Fitting a minibinder to a bacterial HTH-like domain

How does a small protein grip a surface that mixes greasy side chains, charged groups and the exposed backbone of a strand? Each calls for a different partner, and a polar group stripped of water needs something in return. That was the problem posed by this site on a bacterial HTH-like domain-containing protein.

The target sequence: MTENELGKILREMYDNAPAGDKVANVHLFGVKYASILLENDINLKEIINASGLKPSYVTEISNGIKLSKYVILKC

The starting binder, 72 residues long: SNAEKQAEIATALGTLANIERLALRAYEKGDENAPVLIYKENKEYGDDPKEAAEKIRAAMEEFEKEIEKILQ

Modelled complex:
């Protein structure tokens, strides 16, 4: 998967989330895609650029990736 | 370092709380597809799954206590 494809996914998750859940959905994105992001050395800034979200959301993706070290997302 | 590891786990617990809130909110709406997190073996602690699991569990228990102190 490319940064552009990941950015589109992030934007869709963000846009579809209710206002109180927007950041939590960015965290969820980081957990869900952590293996792809880590295995391919993906640039998080490029994902944010492709998503059109504020640059500060790079930190929120990173927080989700950090959580993924301890948990598995089951959906 | 120990300080870096503690900061990472504290961030993970805060992020966990956010996603658990999503799951609770989805549950209240009757959404059967609510996200569910389960703790996993952390292979970063070596190839022995039993030792890794014990270290992860201990680290999580320690940070749960610290979070409880902060919330008081």
């Amino acid at each position: 998967m490319t940064e552009n494809e990941l950015g589109k996914i992030l934007r869709e998750m963000y846009d579809n989330a209710p206002a109180g859940d927007k950041v939590a959905n960015v965290h969820l994105f980081g957990v869900k895609y952590a293996s792809i992001l880590l295995e391919n050395d993906i640039n998080l800034k490029e994902i944010i650029n492709a998503s059109g979200l504020k640059p500060s959301y790079v930190t929120e993706i990173s927080n989700g990736i950090k959580l993924s070290k301890y948990v598995i997302l089951k959906c | 370092s120990n300080a870096e590891k503690q900061a990472e786990i504290a961030t993970a617990l805060g992020t966990l709380a956010n996603i658990e809130r999503l799951a609770l909110r989805a549950y209240e709406k009757g959404d059967e597809n609510a996200p569910v997190l389960i703790y996993k073996e952390n292979k970063e602690y070596g190839d022995d799954p039993k030792e890794a699991a014990e270290k992860i569990r201990a680290a999580m228990e320690e940070f749960e206590k610290e979070i409880e102190k902060i919330l008081q």

Every structure and binding outcome here was predicted by computer, not measured.

At the outset, the binder's first helix lay across the target's helices, its strand paired with the target's Ile72 and Lys74, and its second helix touched the target's Tyr70. A script made each variant from the best design so far, which I call the template. Residues are the binder's unless I assign them to the target.

1. According to the prediction, Ala12→Ile made the binder better at holding the target. In the first helix, alanine had touched the target's Leu67 and Tyr70. Isoleucine kept only the tyrosine, but Phe63 and Ile67 joined it there, and this hydrophobic cluster may have outweighed the loss of Glu8's salt bridge to the target's Lys69. This became the template.

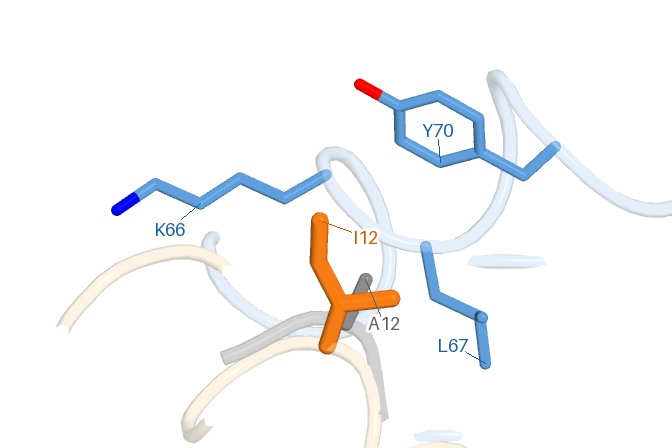
Ala12→Ile, with the old side chain in gray, the new one in orange and the target's Lys66, Leu67 and Tyr70 in blue. Only one of the repeated predictions is pictured each time, with dashes for its possible hydrogen bonds; some don't hold up in repeat predictions, and the text doesn't count them.

2. Next came Thr11→Trp with Leu71→Tyr, and predicted binding was diminished. Tryptophan kept threonine's contact with the target's Asn63 and reached its Thr59, while position 71, in the second helix, lost a faint touch on the target's Tyr70. These contacts did not explain the decline, and neither replacement was kept.

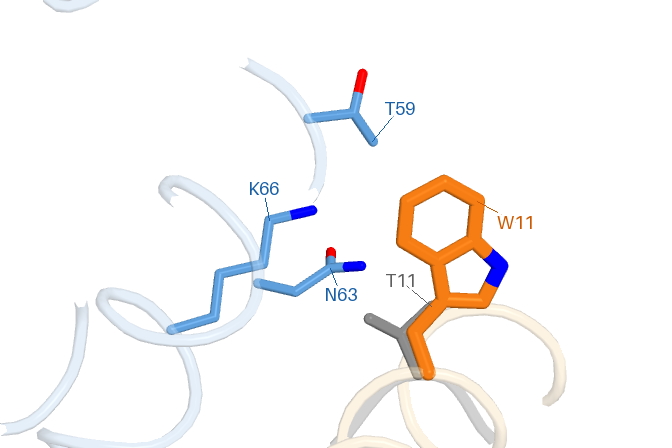
Thr11→Trp beside the target's Thr59, Asn63 and Lys66.

3. The variant carrying Ile38→Glu and Lys40→Met far outperformed the template in modelled binding. On the strand, glutamate preserved the backbone hydrogen bond to the target's Ile72 and the packing against its Lys74, and added a salt bridge to that lysine. In the following loop, Lys40 had only grazed the target, and methionine made no lasting contact. The charge pair was the likelier cause, though it was not tested alone. Both replacements went forward.

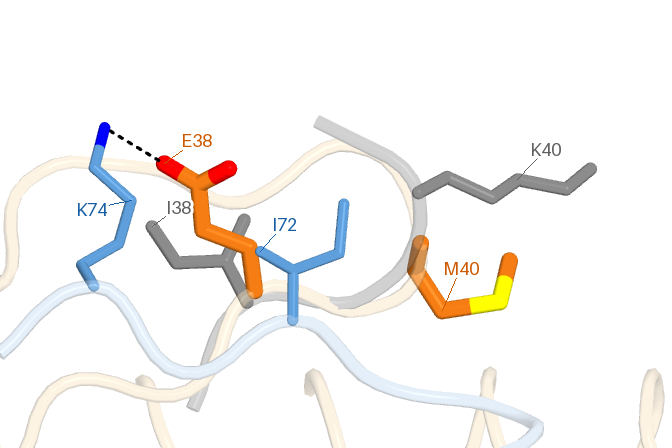
Ile38→Glu and Lys40→Met with the target's Ile72 and Lys74.

4. The binder bearing Leu16→Trp was predicted to engage the target far less tightly than the template did. Leucine, in the first helix, had rested on the target's Leu67. Tryptophan also reached the target's Val71, but the binder shifted, and Asn18 and Ile19 lost their packing on the target's His27 and Val31. The large ring probably did not fit the original arrangement.

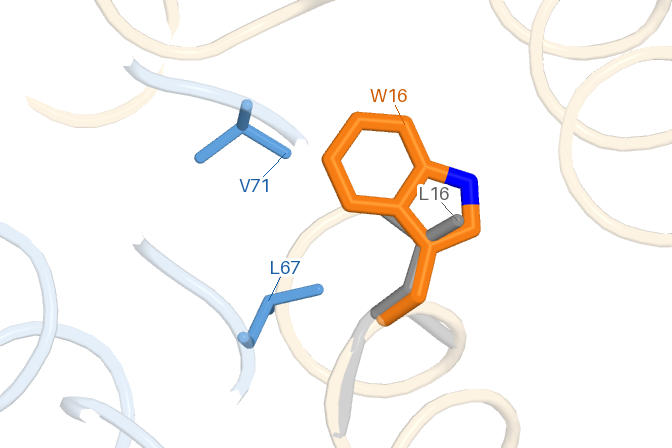
Leu16→Trp near the target's Leu67 and Val71.

5. Within the second helix, Phe63→Tyr sharply decreased the computed affinity. The ring moved from the target's Tyr70 to its Val71, the binder settled differently, and Val36 lost its backbone hydrogen bond to the target's Lys74. Perhaps the added hydroxyl was hard to accommodate among hydrophobic neighbours.

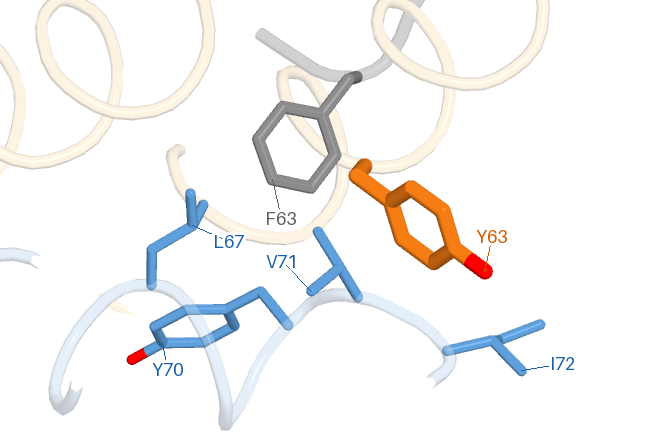
Phe63→Tyr with the target's Leu67, Tyr70, Val71 and Ile72.

6. With Leu16→Lys and Pro35→Asn, the binder was expected to bind much less tightly. Lysine still met the target's Leu67, but loop position 35 let go of the target's Leu28. Arg21's bonds to the target's Gly20 and Asp21 also disappeared. Either a charge on a greasy patch or the loss of a rigid proline could have been responsible.

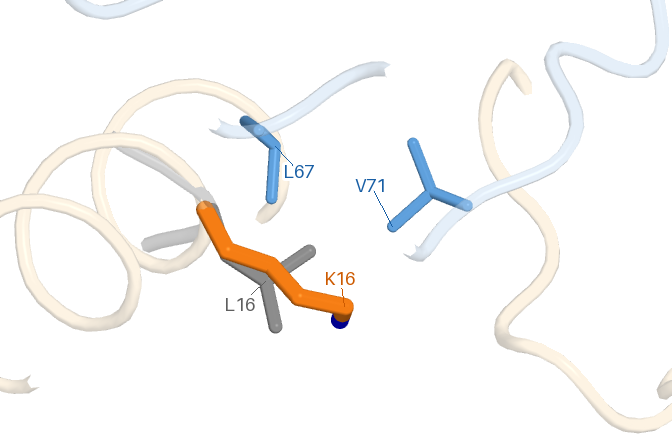
Leu16→Lys beside the target's Leu67 and Val71.

7. Val36→Ser with Lys55→Ala improved the binder's predicted hold. Serine gave up valine's packing on the target's Lys74 and Cys75 but kept the strand's backbone bond to that lysine. Position 55, in the second helix, had no stable contact before or after. Elsewhere, Ile12 gained the target's Lys66 and Leu67, and Thr15 its Asn63, while Phe63 and Ile67 left its Tyr70. The benefit may therefore have been indirect. Both replacements entered the template.

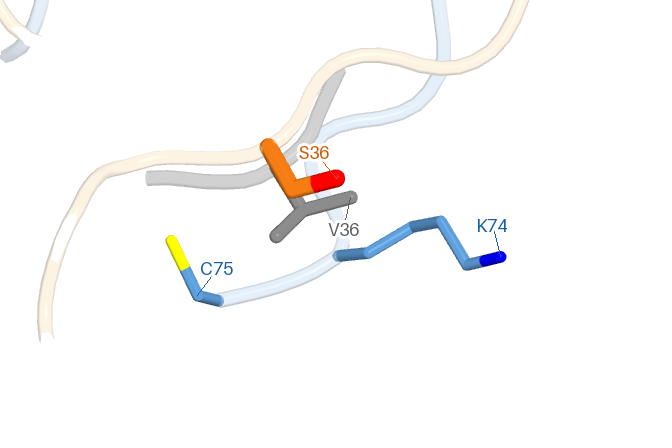
Val36→Ser next to the target's Lys74 and Cys75.

8. When Ser36→Glu and Tyr39→Phe were examined, modelled binding was greatly diminished. Both strand residues gained packing, glutamate on the target's Lys74 and phenylalanine on its Val71. However, Met40, which by now lay against the target, lost its backbone bond to the target's Tyr70 and its contact with the target's Lys69. The local gains apparently came at the loop's expense.

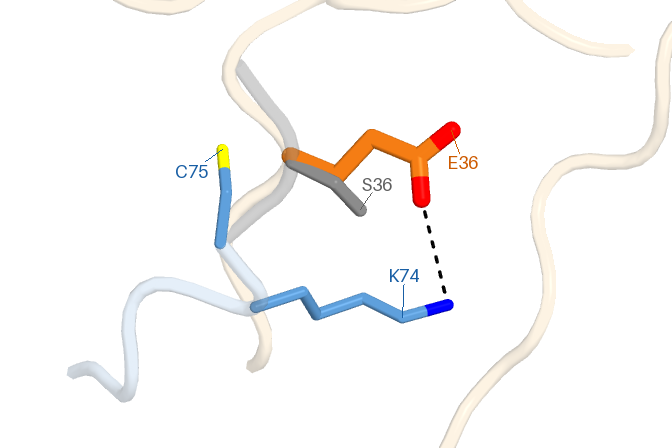
Ser36→Glu with the target's Lys74 and Cys75.

9. The variant carrying Arg25→Lys and Ser36→Lys roughly matched the template in predicted binding. Lys25 preserved the first helix's salt bridge to the target's Asp21, and Lys36 preserved the backbone bond to the target's Lys74. Either positive side chain seemed to serve at position 25. The template stayed as it was.

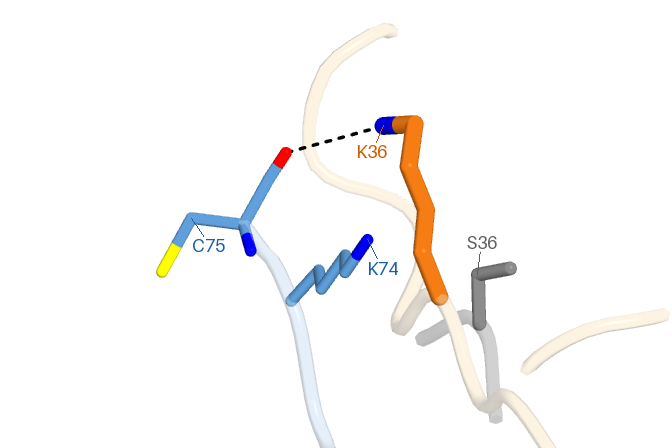
Ser36→Lys beside the target's Lys74 and Cys75.

10. The binder bearing Thr11→Ser engaged the target far less tightly in the prediction. Threonine had packed against the target's Asn63, whereas serine hydrogen-bonded to it. Thr15 lost that same asparagine, and Ile12 lost the target's Leu67. Only a methyl group had been removed, which suggested that it helped seat the helix.

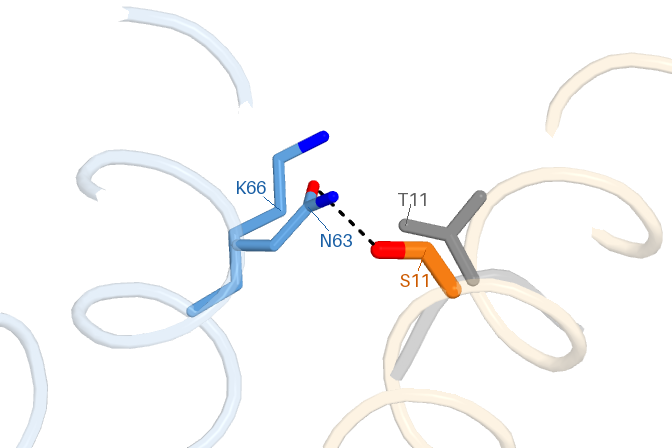
Thr11→Ser near the target's Asn63 and Lys66.

11. In the first helix, Ile19→Trp greatly decreased the predicted affinity. Isoleucine had nestled among the target's His27, Leu28 and Val31. With tryptophan, the binder could not be placed reliably, so crowding was a plausible explanation with no new contacts to confirm it.

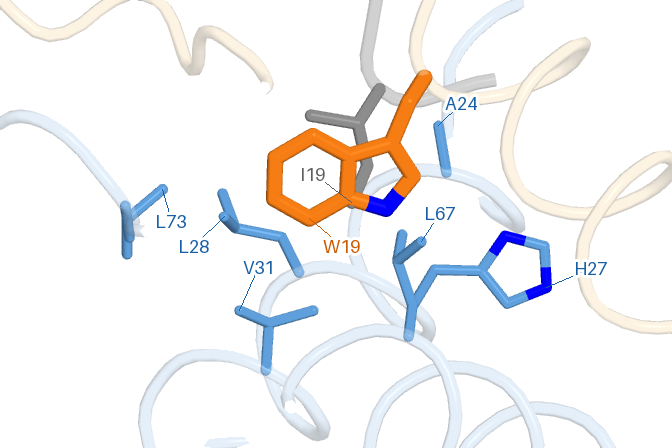
Ile19→Trp with the target's Ala24, His27, Leu28, Val31, Leu67 and Leu73.

12. With Thr15→Leu and Tyr39→Phe, the binder was expected to bind far less tightly. Thr15 had fitted against the target's His27, Asn63 and Leu67, while Tyr39 only brushed its Tyr70. No trustworthy arrangement emerged for the variant. Leucine may have been too bulky for that partly polar spot, but Tyr39→Phe had also featured in variant 8 and could have shared the blame.

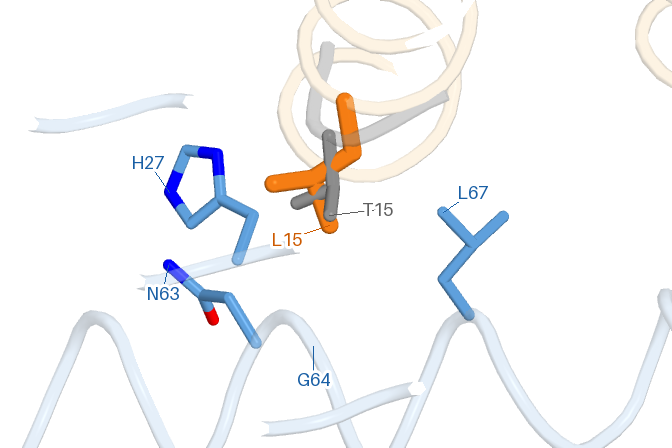
Thr15→Leu among the target's His27, Asn63, Gly64 and Leu67.

13. According to the prediction, Leu22→Tyr with Ser36→Trp made the binder much worse at holding the target. Leucine had covered the target's Asp21, Ala24 and Asn25. Tyrosine lost the alanine, and a helical turn away Asn18 lost its hydrogen bond to the target's His27. Trp36 kept the strand's backbone bond. Either large ring might have unsettled the fit.

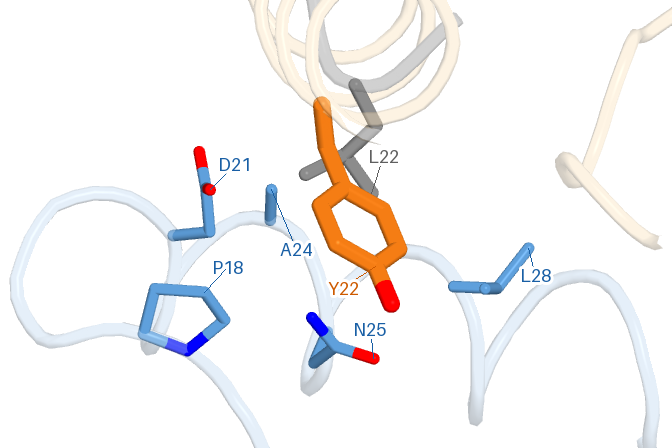
Leu22→Tyr beside the target's Asp21, Ala24, Asn25 and Leu28.

14. Glu38→Val was examined with Met40→Lys, and computed binding fell steeply. Valine retained the backbone pairing but could not form the salt bridge to the target's Lys74. Lysine packed much as methionine had, but exchanged the backbone bond to the target's Tyr70 for hydrogen bonds to the main chain of its Ser68 and Lys69. This agreed with variant 3, again without separating the two positions.

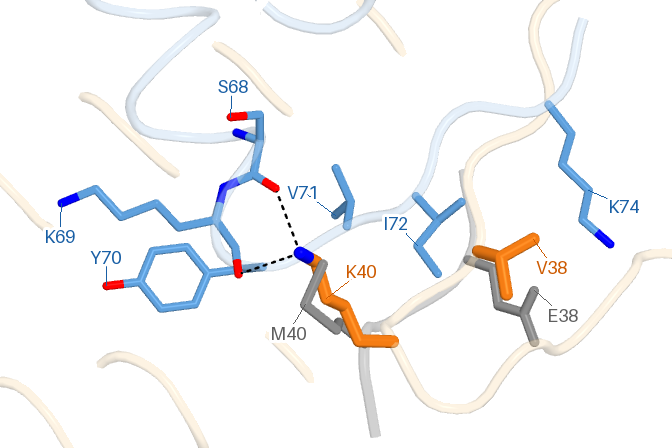
Glu38→Val and Met40→Lys along the target's Ser68 to Ile72 and Lys74.

15. The variant carrying Ser36→Gly and Met40→Val fell far short of the template in modelled binding. Glycine kept the backbone bond to the target's Lys74, but valine lost all of methionine's contacts along the target's Lys69 to Ile72. A short, branched side chain may have lacked the reach, and glycine may have loosened the strand.

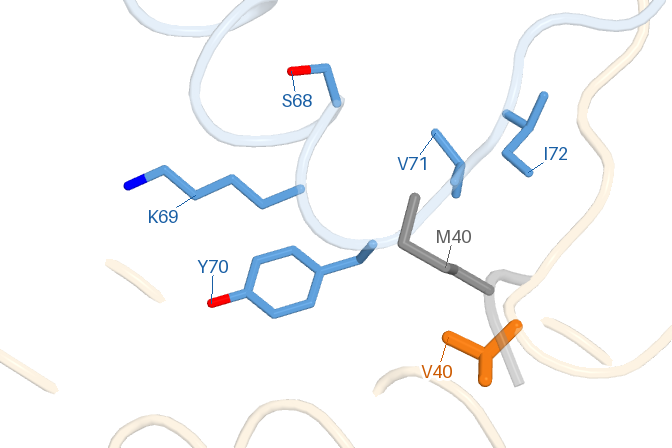
Met40→Val with the target's Ser68 to Ile72.

16. The binder bearing Glu8→Trp and Ile12→Phe was predicted to engage the target much less tightly. Position 8 still only skimmed the target's Lys66, and phenylalanine, like isoleucine, touched the target's Lys66, Leu67 and Tyr70. The losses lay elsewhere, at Asn18, Pro35 and Lys43, so the added bulk may have disturbed the interface from a distance.

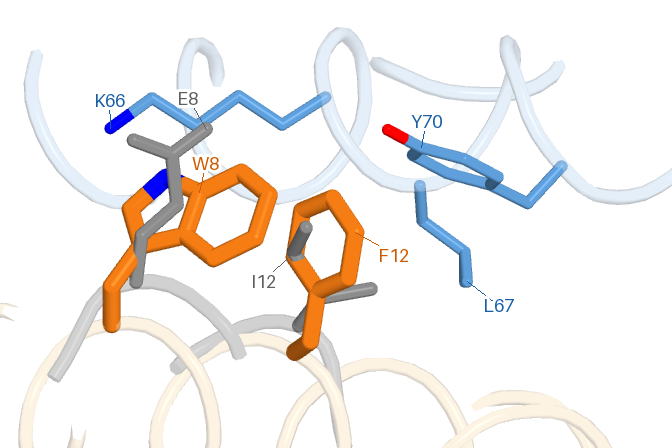
Glu8→Trp and Ile12→Phe near the target's Lys66, Leu67 and Tyr70.

17. Within the second helix, Pro49→Glu increased the predicted affinity. Proline had lightly touched the target's Tyr70, and glutamate also grazed its Lys69. Attraction between opposite charges was plausible, but such faint contacts did not establish the cause. The replacement was carried forward.

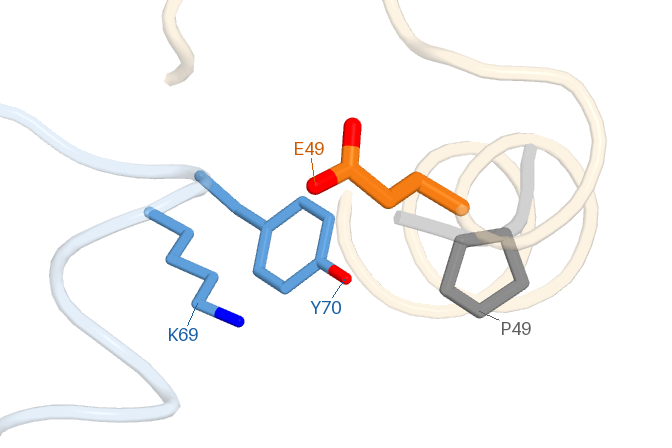
Pro49→Glu beside the target's Lys69 and Tyr70.

18. With Ala23→Ile and Ile56→Val, the binder was expected to bind more tightly. Position 23, in the first helix, made no persistent target contact either way, and position 56, in the second, stayed on the target's Tyr70. Ile19 gained the target's Val31 and Pro35 moved from its Leu28 to its Cys75, while Ile12 and Asn18 shed some packing. The binder's own core may have adjusted. Both replacements were kept.

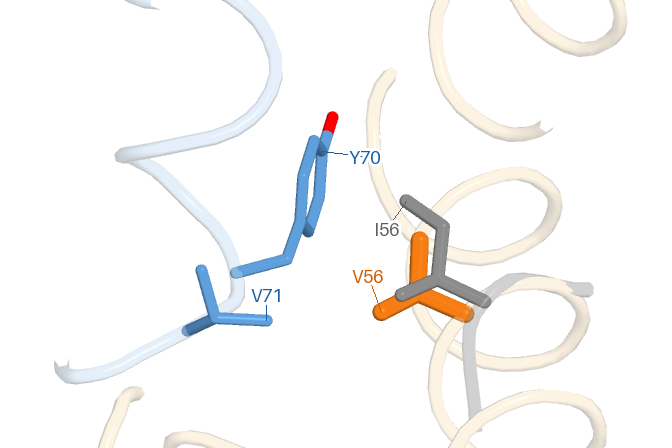
Ile56→Val with the target's Tyr70 and Val71.

Variant 18 was the best design overall, with a confidently modelled interface and far better predicted binding than the start. It carried Ala12→Ile, Ala23→Ile, Val36→Ser, Ile38→Glu, Lys40→Met, Pro49→Glu, Lys55→Ala and Ile56→Val.

Its sequence: SNAEKQAEIATILGTLANIERLILRAYEKGDENAPSLEYMENKEYGDDEKEAAEAVRAAMEEFEKEIEKILQ

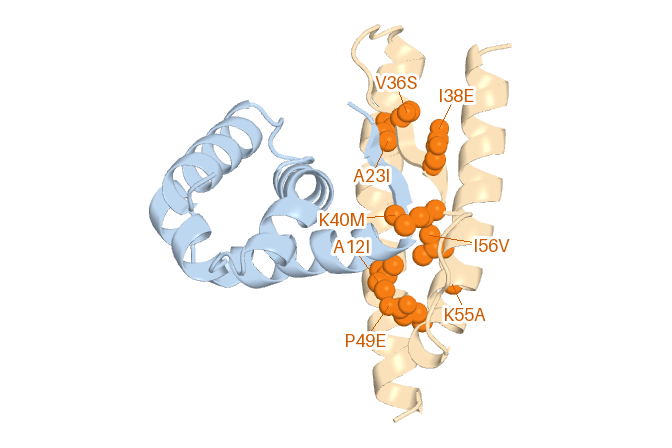
The whole final complex, with the target in pale blue, the binder in pale orange and the side chains that differ from the start as orange spheres.

So what did this target want? Along the first helix, the predictions favored side chains of moderate size: threonines at 11 and 15 against the target's Asn63, Ile12 and Leu16 on its Leu67, Ile19 among its His27, Leu28 and Val31, and Leu22 over its Ala24. Asn18 supplied a hydrogen bond to the target's His27, and positive residues at 21 and 25 met its Asp21.

Along the strand and loop, they favored backbone pairing from positions 36, 38 and 40, with serine or perhaps lysine at 36, glutamate at 38 facing the target's Lys74, and a long, uncharged methionine at 40. Tyr45, Ala52, Ala53 and Val56 gathered around the target's Tyr70, with Glu49 ultimately forming a salt bridge to its Lys69.

The predictions argued against new aromatic rings on the first helix's binding face, most directly at 16 and 19, and against serine at 11 or tyrosine at 63. They favored keeping helix, strand and loop seated together over gaining a contact at any one position.